# Changing a minibinder against a Mycobacteriales AAA+ ATPase

The target is an AAA+ ATPase domain-containing protein from Mycobacteriales.

Target sequence: MRGGIVVGITGPPGAGKTTLARSLVDDFTSTLDPDSVGYVPMDGYHLSNAALDRLGRRDRKGAPDTFDVAGFVATLRRIADGGETVYAPDFDHTAGEPIAASLIIPATARLVVVEGNYLGLDEPGWRDVRPLLDRLIYVDADDATRRERLLRRHVEAGKSEAEARAWIATVDDPNAGLITGTRSRADTIIA

Starting binder: MEELRELLRELKRYIKALEEKIESKKFDEVSEEELDAAEDYYSEWFRKHPKYKILYILVMAFLERARENFEAAKEKYEKELQ

The two are predicted to dock like this:
Amino acid sequence: MRGGIVVGITGPPGAGKTTLARSLVDDFTSTLDPDSVGYVPMDGYHLSNAALDRLGRRDRKGAPDTFDVAGFVATLRRIADGGETVYAPDFDHTAGEPIAASLIIPATARLVVVEGNYLGLDEPGWRDVRPLLDRLIYVDADDATRRERLLRRHVEAGKSEAEARAWIATVDDPNAGLITGTRSRADTIIA
Amino acid sequence: MEELRELLRELKRYIKALEEKIESKKFDEVSEEELDAAEDYYSEWFRKHPKYKILYILVMAFLERARENFEAAKEKYEKELQ
């Protein structure tokens, strides 16, 4: 028998993907049981800051080529095959680094929620993600709302307001443009 | 809220019942019409509760997987009898 269902939640930065993903995990955990639900954030597959520096990509952290996409795909493949416990990385937003083997996806999982910006991206490496998802949900938000949330998030993480606005303009907004192009690959869009 | 939780508990019971039929090899106790009726029941429920759009997608994914597993197990069992 195939394992549990794998549901992706995608959308541009600041759209509310993580909030939705955690809400689904909480709802199903409270109703089914904790051993029936897994969560895999794409953010755990960020390259480390040291690796990004070595590749000259630190100034574009968050772009598609700043992640270990092959590692992410390999993890999703193991989850889709089912029958084993899978350990996935999380991301420490204070340190700005991935943390290996932080999340437990039980062998008994009936639902695995996968959340990240590029789940629908049709580029080498990333295009292998979509076939591993049973459903893909795109979370939309208007640009003003999304940018306001991002500004608050960056300031809370330690950036000055000026630094945060510059990062949104030069990094977050171009990435959002790529992600908006993936709407048509989702099974549903929610605002 | 409470109606949503009840729906999810009902879904869990339905899926588990199908799994028990697979495990005991009682494939002839579940007809195609019964599988269709279950899917129609949940689809109709969400038609009447359109605010639960995300849940609809998940519930139908659970039903699809359960049916796929049942049909695959049935096919395997029938081949082994040949």

Every structure here is modeled, and every statement about binding is a prediction from that model, not a measurement.

## 1. Glu19→Asp + Leu55→Val

Binder Glu19, on helix 1, forms a salt bridge with target Arg110, while Leu55, on helix 3, rests against target Phe28. Shortening both is predicted to diminish binding, so the starting binder remains the working design. Both interactions survive and nearby packing even grows, leaving the loss unexplained.

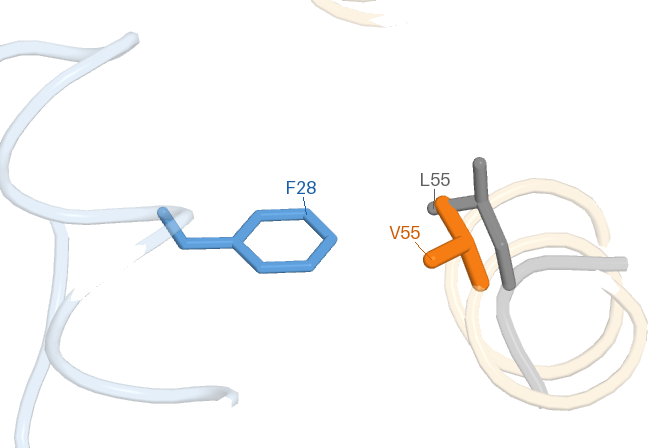
Leu55→Val beside target Phe28, with the old side chain gray, the new one orange and the target blue. Only one of the repeated predictions is pictured each time, with dashes for its possible hydrogen bonds; the text goes by what most predictions agree on, which may be fewer bonds.

## 2. Glu68→Pro + Asn69→Met

On helix 3, Glu68 pairs with target Arg2, and Asn69 touches target Met1 and hydrogen-bonds to the Arg2 backbone. The result is a large predicted loss. Pro68 makes no lasting contact, Met69 only grazes the target, and binder Arg65 loses its hydrogen bond to target Gly3. Proline may distort the helix, although either change could contribute.

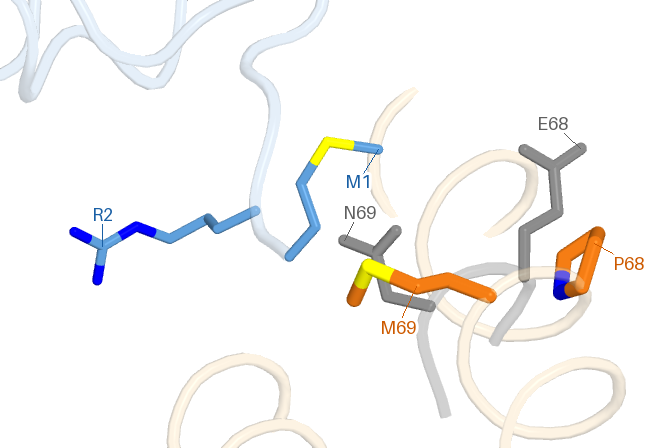
Glu68→Pro + Asn69→Met near target Met1 and Arg2.

## 3. Ile57→Val + Arg65→Lys

Ile57, on helix 3, lies against target Arg135 and Thr188. Binder Arg65 touches the target's Arg2 and Ile5, hydrogen-bonds to its Gly3 and Gly4 backbone, and pairs with its Asp134. This mutant is predicted to boost binding and becomes the working design. Val57 keeps the same partners, while Lys65 retains only the salt bridge. Relief of repulsion from target Arg2 may outweigh the lost contacts, but neither change is tested alone.

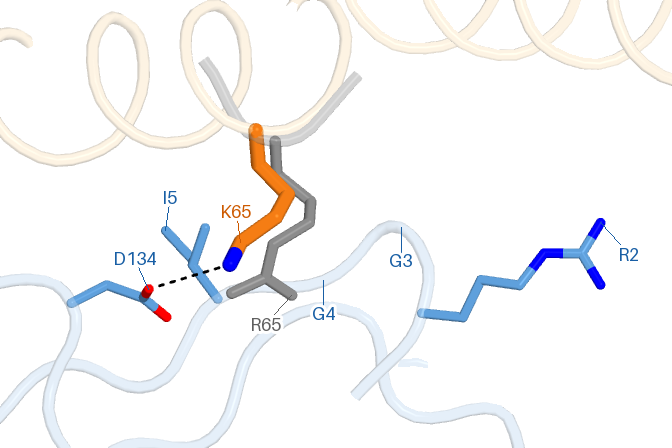
Arg65→Lys with target Arg2, Gly3, Gly4, Ile5 and Asp134.

## 4. Ile54→Leu + Glu64→Asp

On helix 3, Ile54 sits among target Leu20, Leu24 and Ile190, and Glu64 pairs with target Arg135. A predicted loss follows. Leu54 trades target Ile190 for Ile137, Asp64 keeps the bridge, and binder Lys12 stops packing against target Leu32. The shorter acid may form its bridge less comfortably, though the contacts do not settle this.

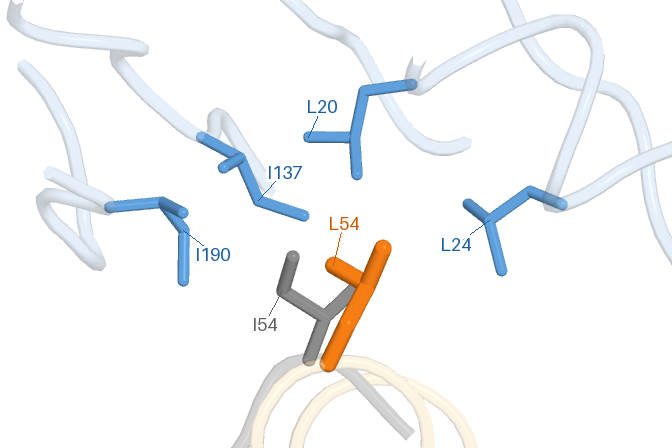
Ile54→Leu among target Leu20, Leu24, Ile137 and Ile190.

## 5. Glu19→Asp + Phe62→Met

Glu19 bridges to target Arg110, and Phe62, on helix 3, nestles among target Ile5, Phe28, Arg110 and Leu111. Together the changes are predicted to diminish binding. Asp19 holds its bridge, but Met62 reaches only target Phe28 and Leu111, and binder Lys65 parts from target Asp134. A flexible chain probably fills this site less well than a broad ring.

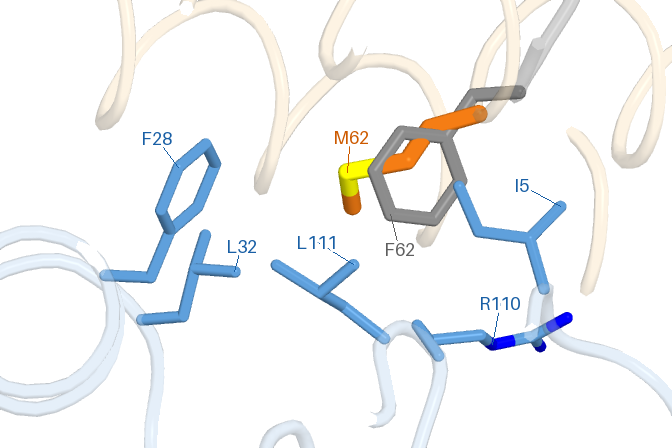
Phe62→Met with target Ile5, Phe28, Leu32, Arg110 and Leu111.

## 6. Glu19→Lys + Asn69→Tyr

Binder Glu19 offers its negative charge to target Arg110, while Asn69 now only brushes target Arg2 and Gly3. The predicted loss is large, and the binder cannot be placed reliably. A lysine facing an arginine would plausibly repel it, and the bulky tyrosine may also interfere.

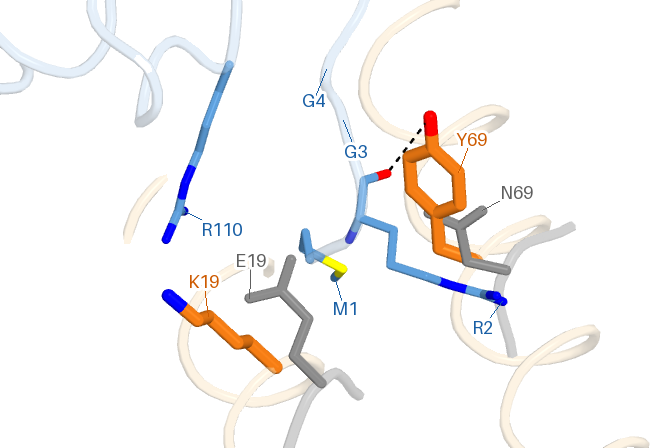
Glu19→Lys + Asn69→Tyr with target Arg2, Gly3 and Arg110.

## 7. Ile54→Val + Leu58→Pro

Ile54 touches target Leu20, Leu24 and Ile190; a helical turn away, Leu58 meets target Val7, Leu24, Phe28 and Leu111. This pair is predicted to diminish binding sharply. Val54 loses target Leu24, and Pro58 keeps only target Phe28. Proline likely both removes central packing and disturbs helix 3.

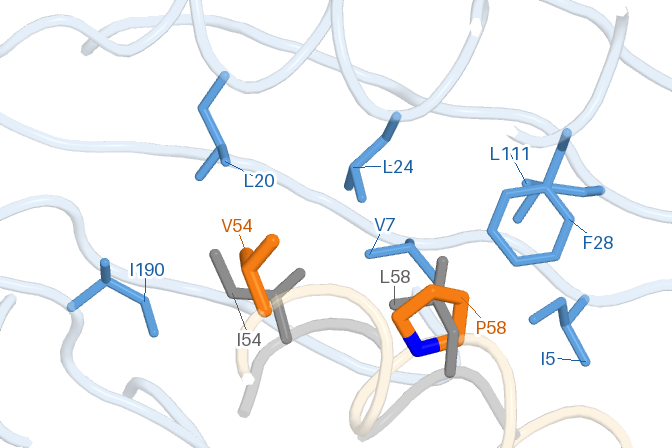
Ile54→Val + Leu58→Pro facing target Val7, Leu20, Leu24, Phe28, Leu111 and Ile190.

## 8. Val57→Leu + Leu58→Phe

Val57 leans on target Arg135 and Thr188, while Leu58 occupies the hydrophobic patch around target Leu24 and Phe28. Enlarging both brings a large predicted loss. No dependable model of the complex emerges, but a reasonable guess is that phenylalanine is too big for position 58.

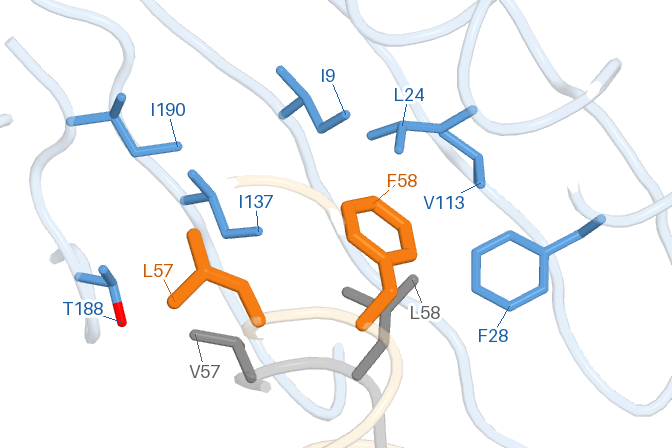
Val57→Leu + Leu58→Phe with target Leu24, Phe28, Ile137 and Thr188.

## 9. Val57→Ala + Ala61→Tyr

Val57 contacts target Arg135 and Thr188, and Ala61, one turn along, lies against target Ile5 and Arg135. The mutant is predicted to diminish binding greatly. Its placement is too uncertain to read contacts from; tyrosine may wedge the surfaces apart, while alanine at 57 may give up useful packing.

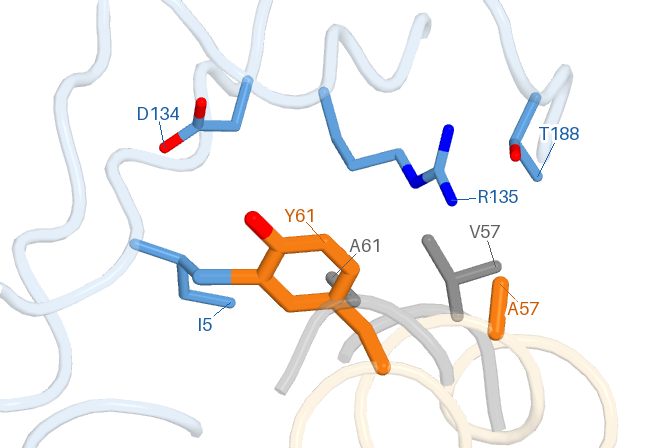
Val57→Ala + Ala61→Tyr with target Ile5, Asp134, Arg135 and Thr188.

## 10. Lys12→Met + Leu58→Val

Lys12, on helix 1, touches target Leu32 and pairs with target Asp33, while Leu58 contacts target Val7, Leu24, Phe28 and Leu111. Here there is a predicted gain, and both changes enter the working design. Met12 gives up the bridge and lies against target Leu32 and Arg110, and Val58 keeps all of leucine's partners. Removing a positive charge near target Arg110 may help, as may a less crowded fit at 58.

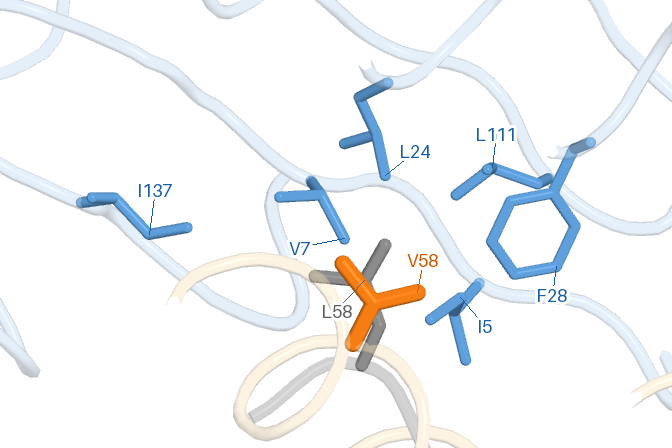
Leu58→Val among target Val7, Leu24, Phe28 and Leu111.

## 11. Ile22→Val + Phe62→Glu

Ile22, on helix 1, has no persistent partner, whereas Phe62 engages target Ile5, Phe28, Arg110 and Leu111. A large predicted loss results. The binder shifts, Val22 remains out of contact, and Glu62 touches only target Ile5. Replacing a ring with a charge in a mostly nonpolar site is the likely cost.

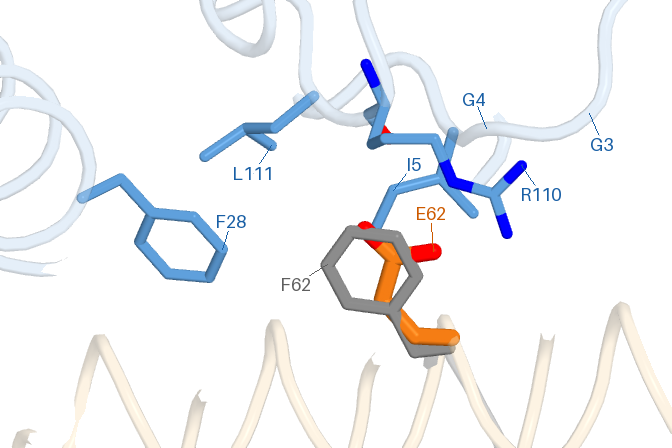
Phe62→Glu with target Ile5, Phe28, Arg110 and Leu111.

## 12. Ala61→Val + Phe62→Gln

Ala61 now touches only target Arg135, while Phe62 spans target Ile5, Phe28, Arg110 and Leu111. These changes are predicted to diminish binding. Val61 adds target Ile5, but Gln62 loses target Arg110 and Leu111, and binder Val57 comes off target Arg135. Polar glutamine seems a poor substitute for the ring, though valine's bulk could also matter.

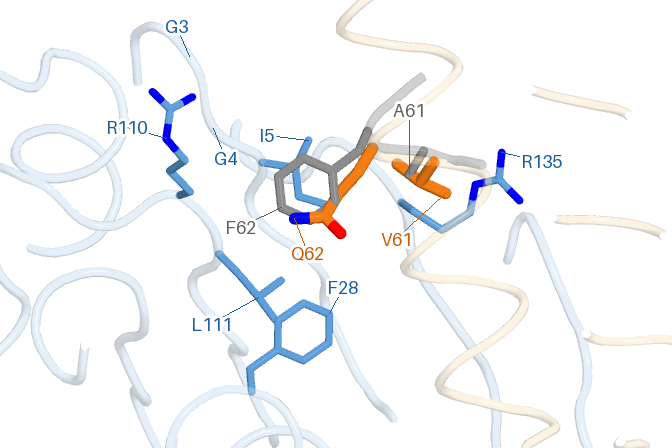
Ala61→Val + Phe62→Gln near target Ile5, Phe28, Arg110, Leu111 and Arg135.

## 13. Ile54→Val + Val57→Leu

Ile54 meets target Leu20, Leu24 and Ile190, and Val57 meets target Arg135, Ile137 and Thr188. Predicted binding is essentially unchanged, and the working design stays. Val54 preserves its contacts, and Leu57 drops only target Thr188. Both positions appear to tolerate similar aliphatic residues, unless the two effects cancel.

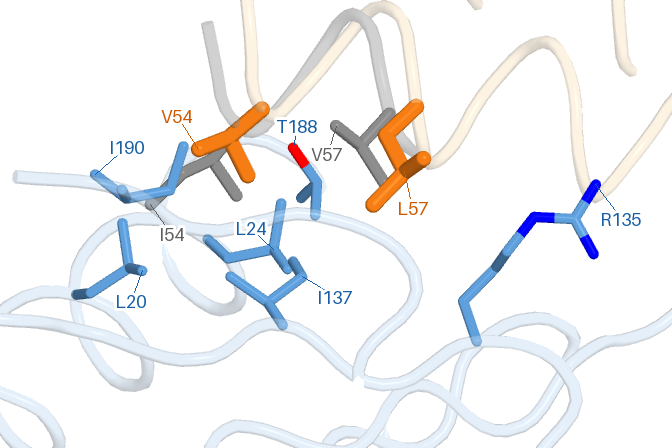
Ile54→Val + Val57→Leu with target Leu20, Leu24, Arg135, Ile137, Thr188 and Ile190.

## 14. Arg9→Gln + Lys65→Pro

Arg9, on helix 1, skims target Thr31 and Leu32, while Lys65 lies on target Ile5 and pairs with target Asp134. The mutant shows a large predicted loss. Gln9 gains a hydrogen bond to the target's Thr31 backbone, but Pro65 merely grazes target Arg135. The missing salt bridge and a proline within helix 3 probably dominate.

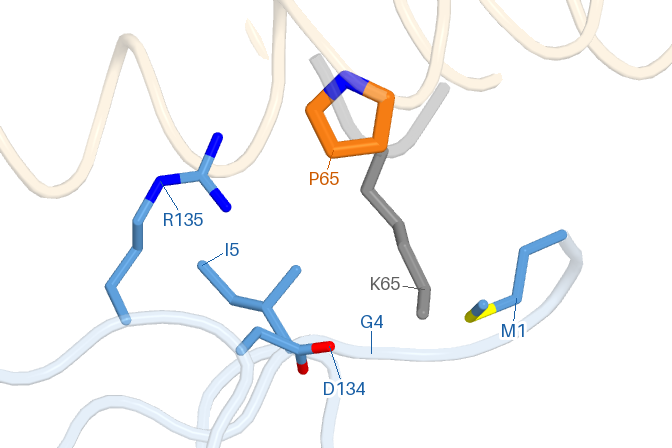
Lys65→Pro beside target Ile5, Asp134 and Arg135.

## 15. Leu8→Ile + Glu23→Asp

On helix 1, Leu8 touches target Phe28 and Thr31, and Glu23 has no stable contact. The pair is predicted to boost binding and joins the working design. Ile8 extends its packing to target Asp27 and Leu32, and Asp23 forms a salt bridge with target Arg2. Either could explain the gain by seating helix 1 more firmly.

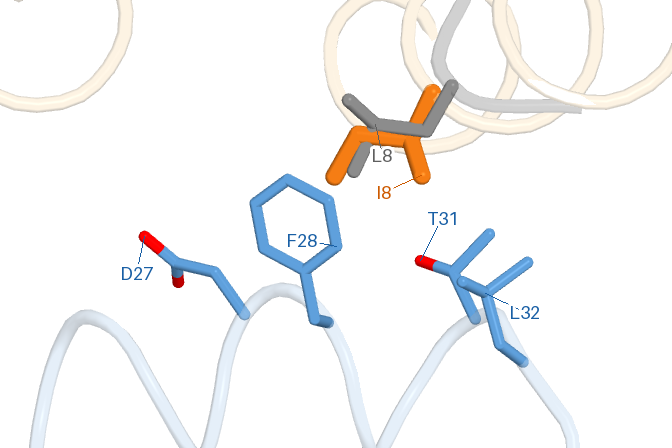
Leu8→Ile against target Asp27, Phe28, Thr31 and Leu32.

## 16. Glu32→Asp + Ile54→Leu

Binder Glu32, on helix 2, makes no regular contact, and Ile54 sits against target Leu20, Leu24 and Ile190. Predicted binding holds about level, so neither change is kept. Binder Asp32 stays unengaged, while Leu54 adds target Ile9 and Ile137 without evident benefit. Tolerance of leucine here suggests that Glu64→Asp caused the loss in mutant 4, although the backgrounds differ.

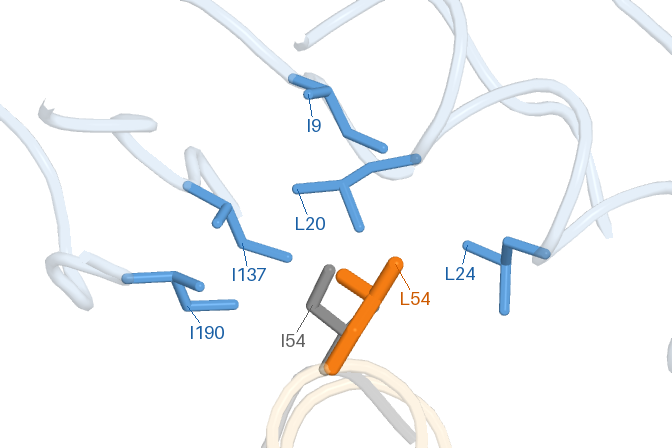
Ile54→Leu with target Ile9, Leu20, Leu24, Ile137 and Ile190.

## The final design and what the target favors

The best design is mutant 15, a large predicted gain over the start, with a confidently modeled interface. It carries Leu8→Ile + Lys12→Met + Glu23→Asp + Ile57→Val + Leu58→Val + Arg65→Lys.

Final sequence: MEELRELIRELMRYIKALEEKIDSKKFDEVSEEELDAAEDYYSEWFRKHPKYKILYVVVMAFLEKARENFEAAKEKYEKELQ

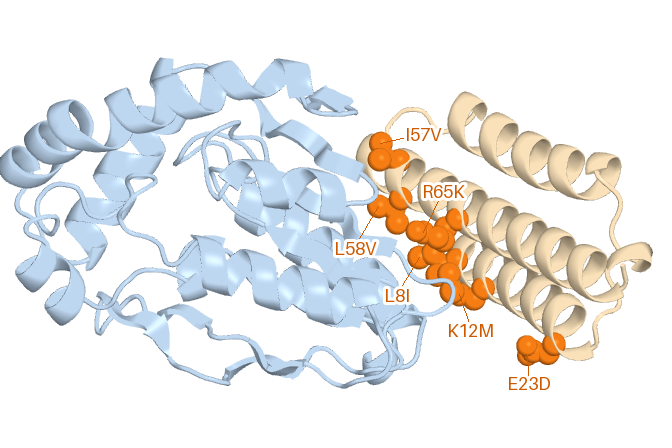
The final complex, with the target pale blue, the binder pale orange and the changed side chains as orange spheres.

The predictions favor a hydrophobic face on binder helix 3, laid across target Leu20, Leu24, Phe28 and the neighboring strands. That means medium aliphatic residues at binder positions 54 and 57, a compact valine at 58, a small residue at 61 and phenylalanine at 62. Binder Ile8 and Met12 extend this packing toward target Leu32.

Around this core, the models favor complementary charges: binder Glu19, Asp23 and Glu64 facing target Arg110, Arg2 and Arg135, respectively, and binder Lys65 facing target Asp134. They disfavor proline in helix 3, aromatic bulk at 58 or 61, loss of the ring at 62 and a positive charge at 19. Because the changes all come in pairs, each preference for a single position remains an inference.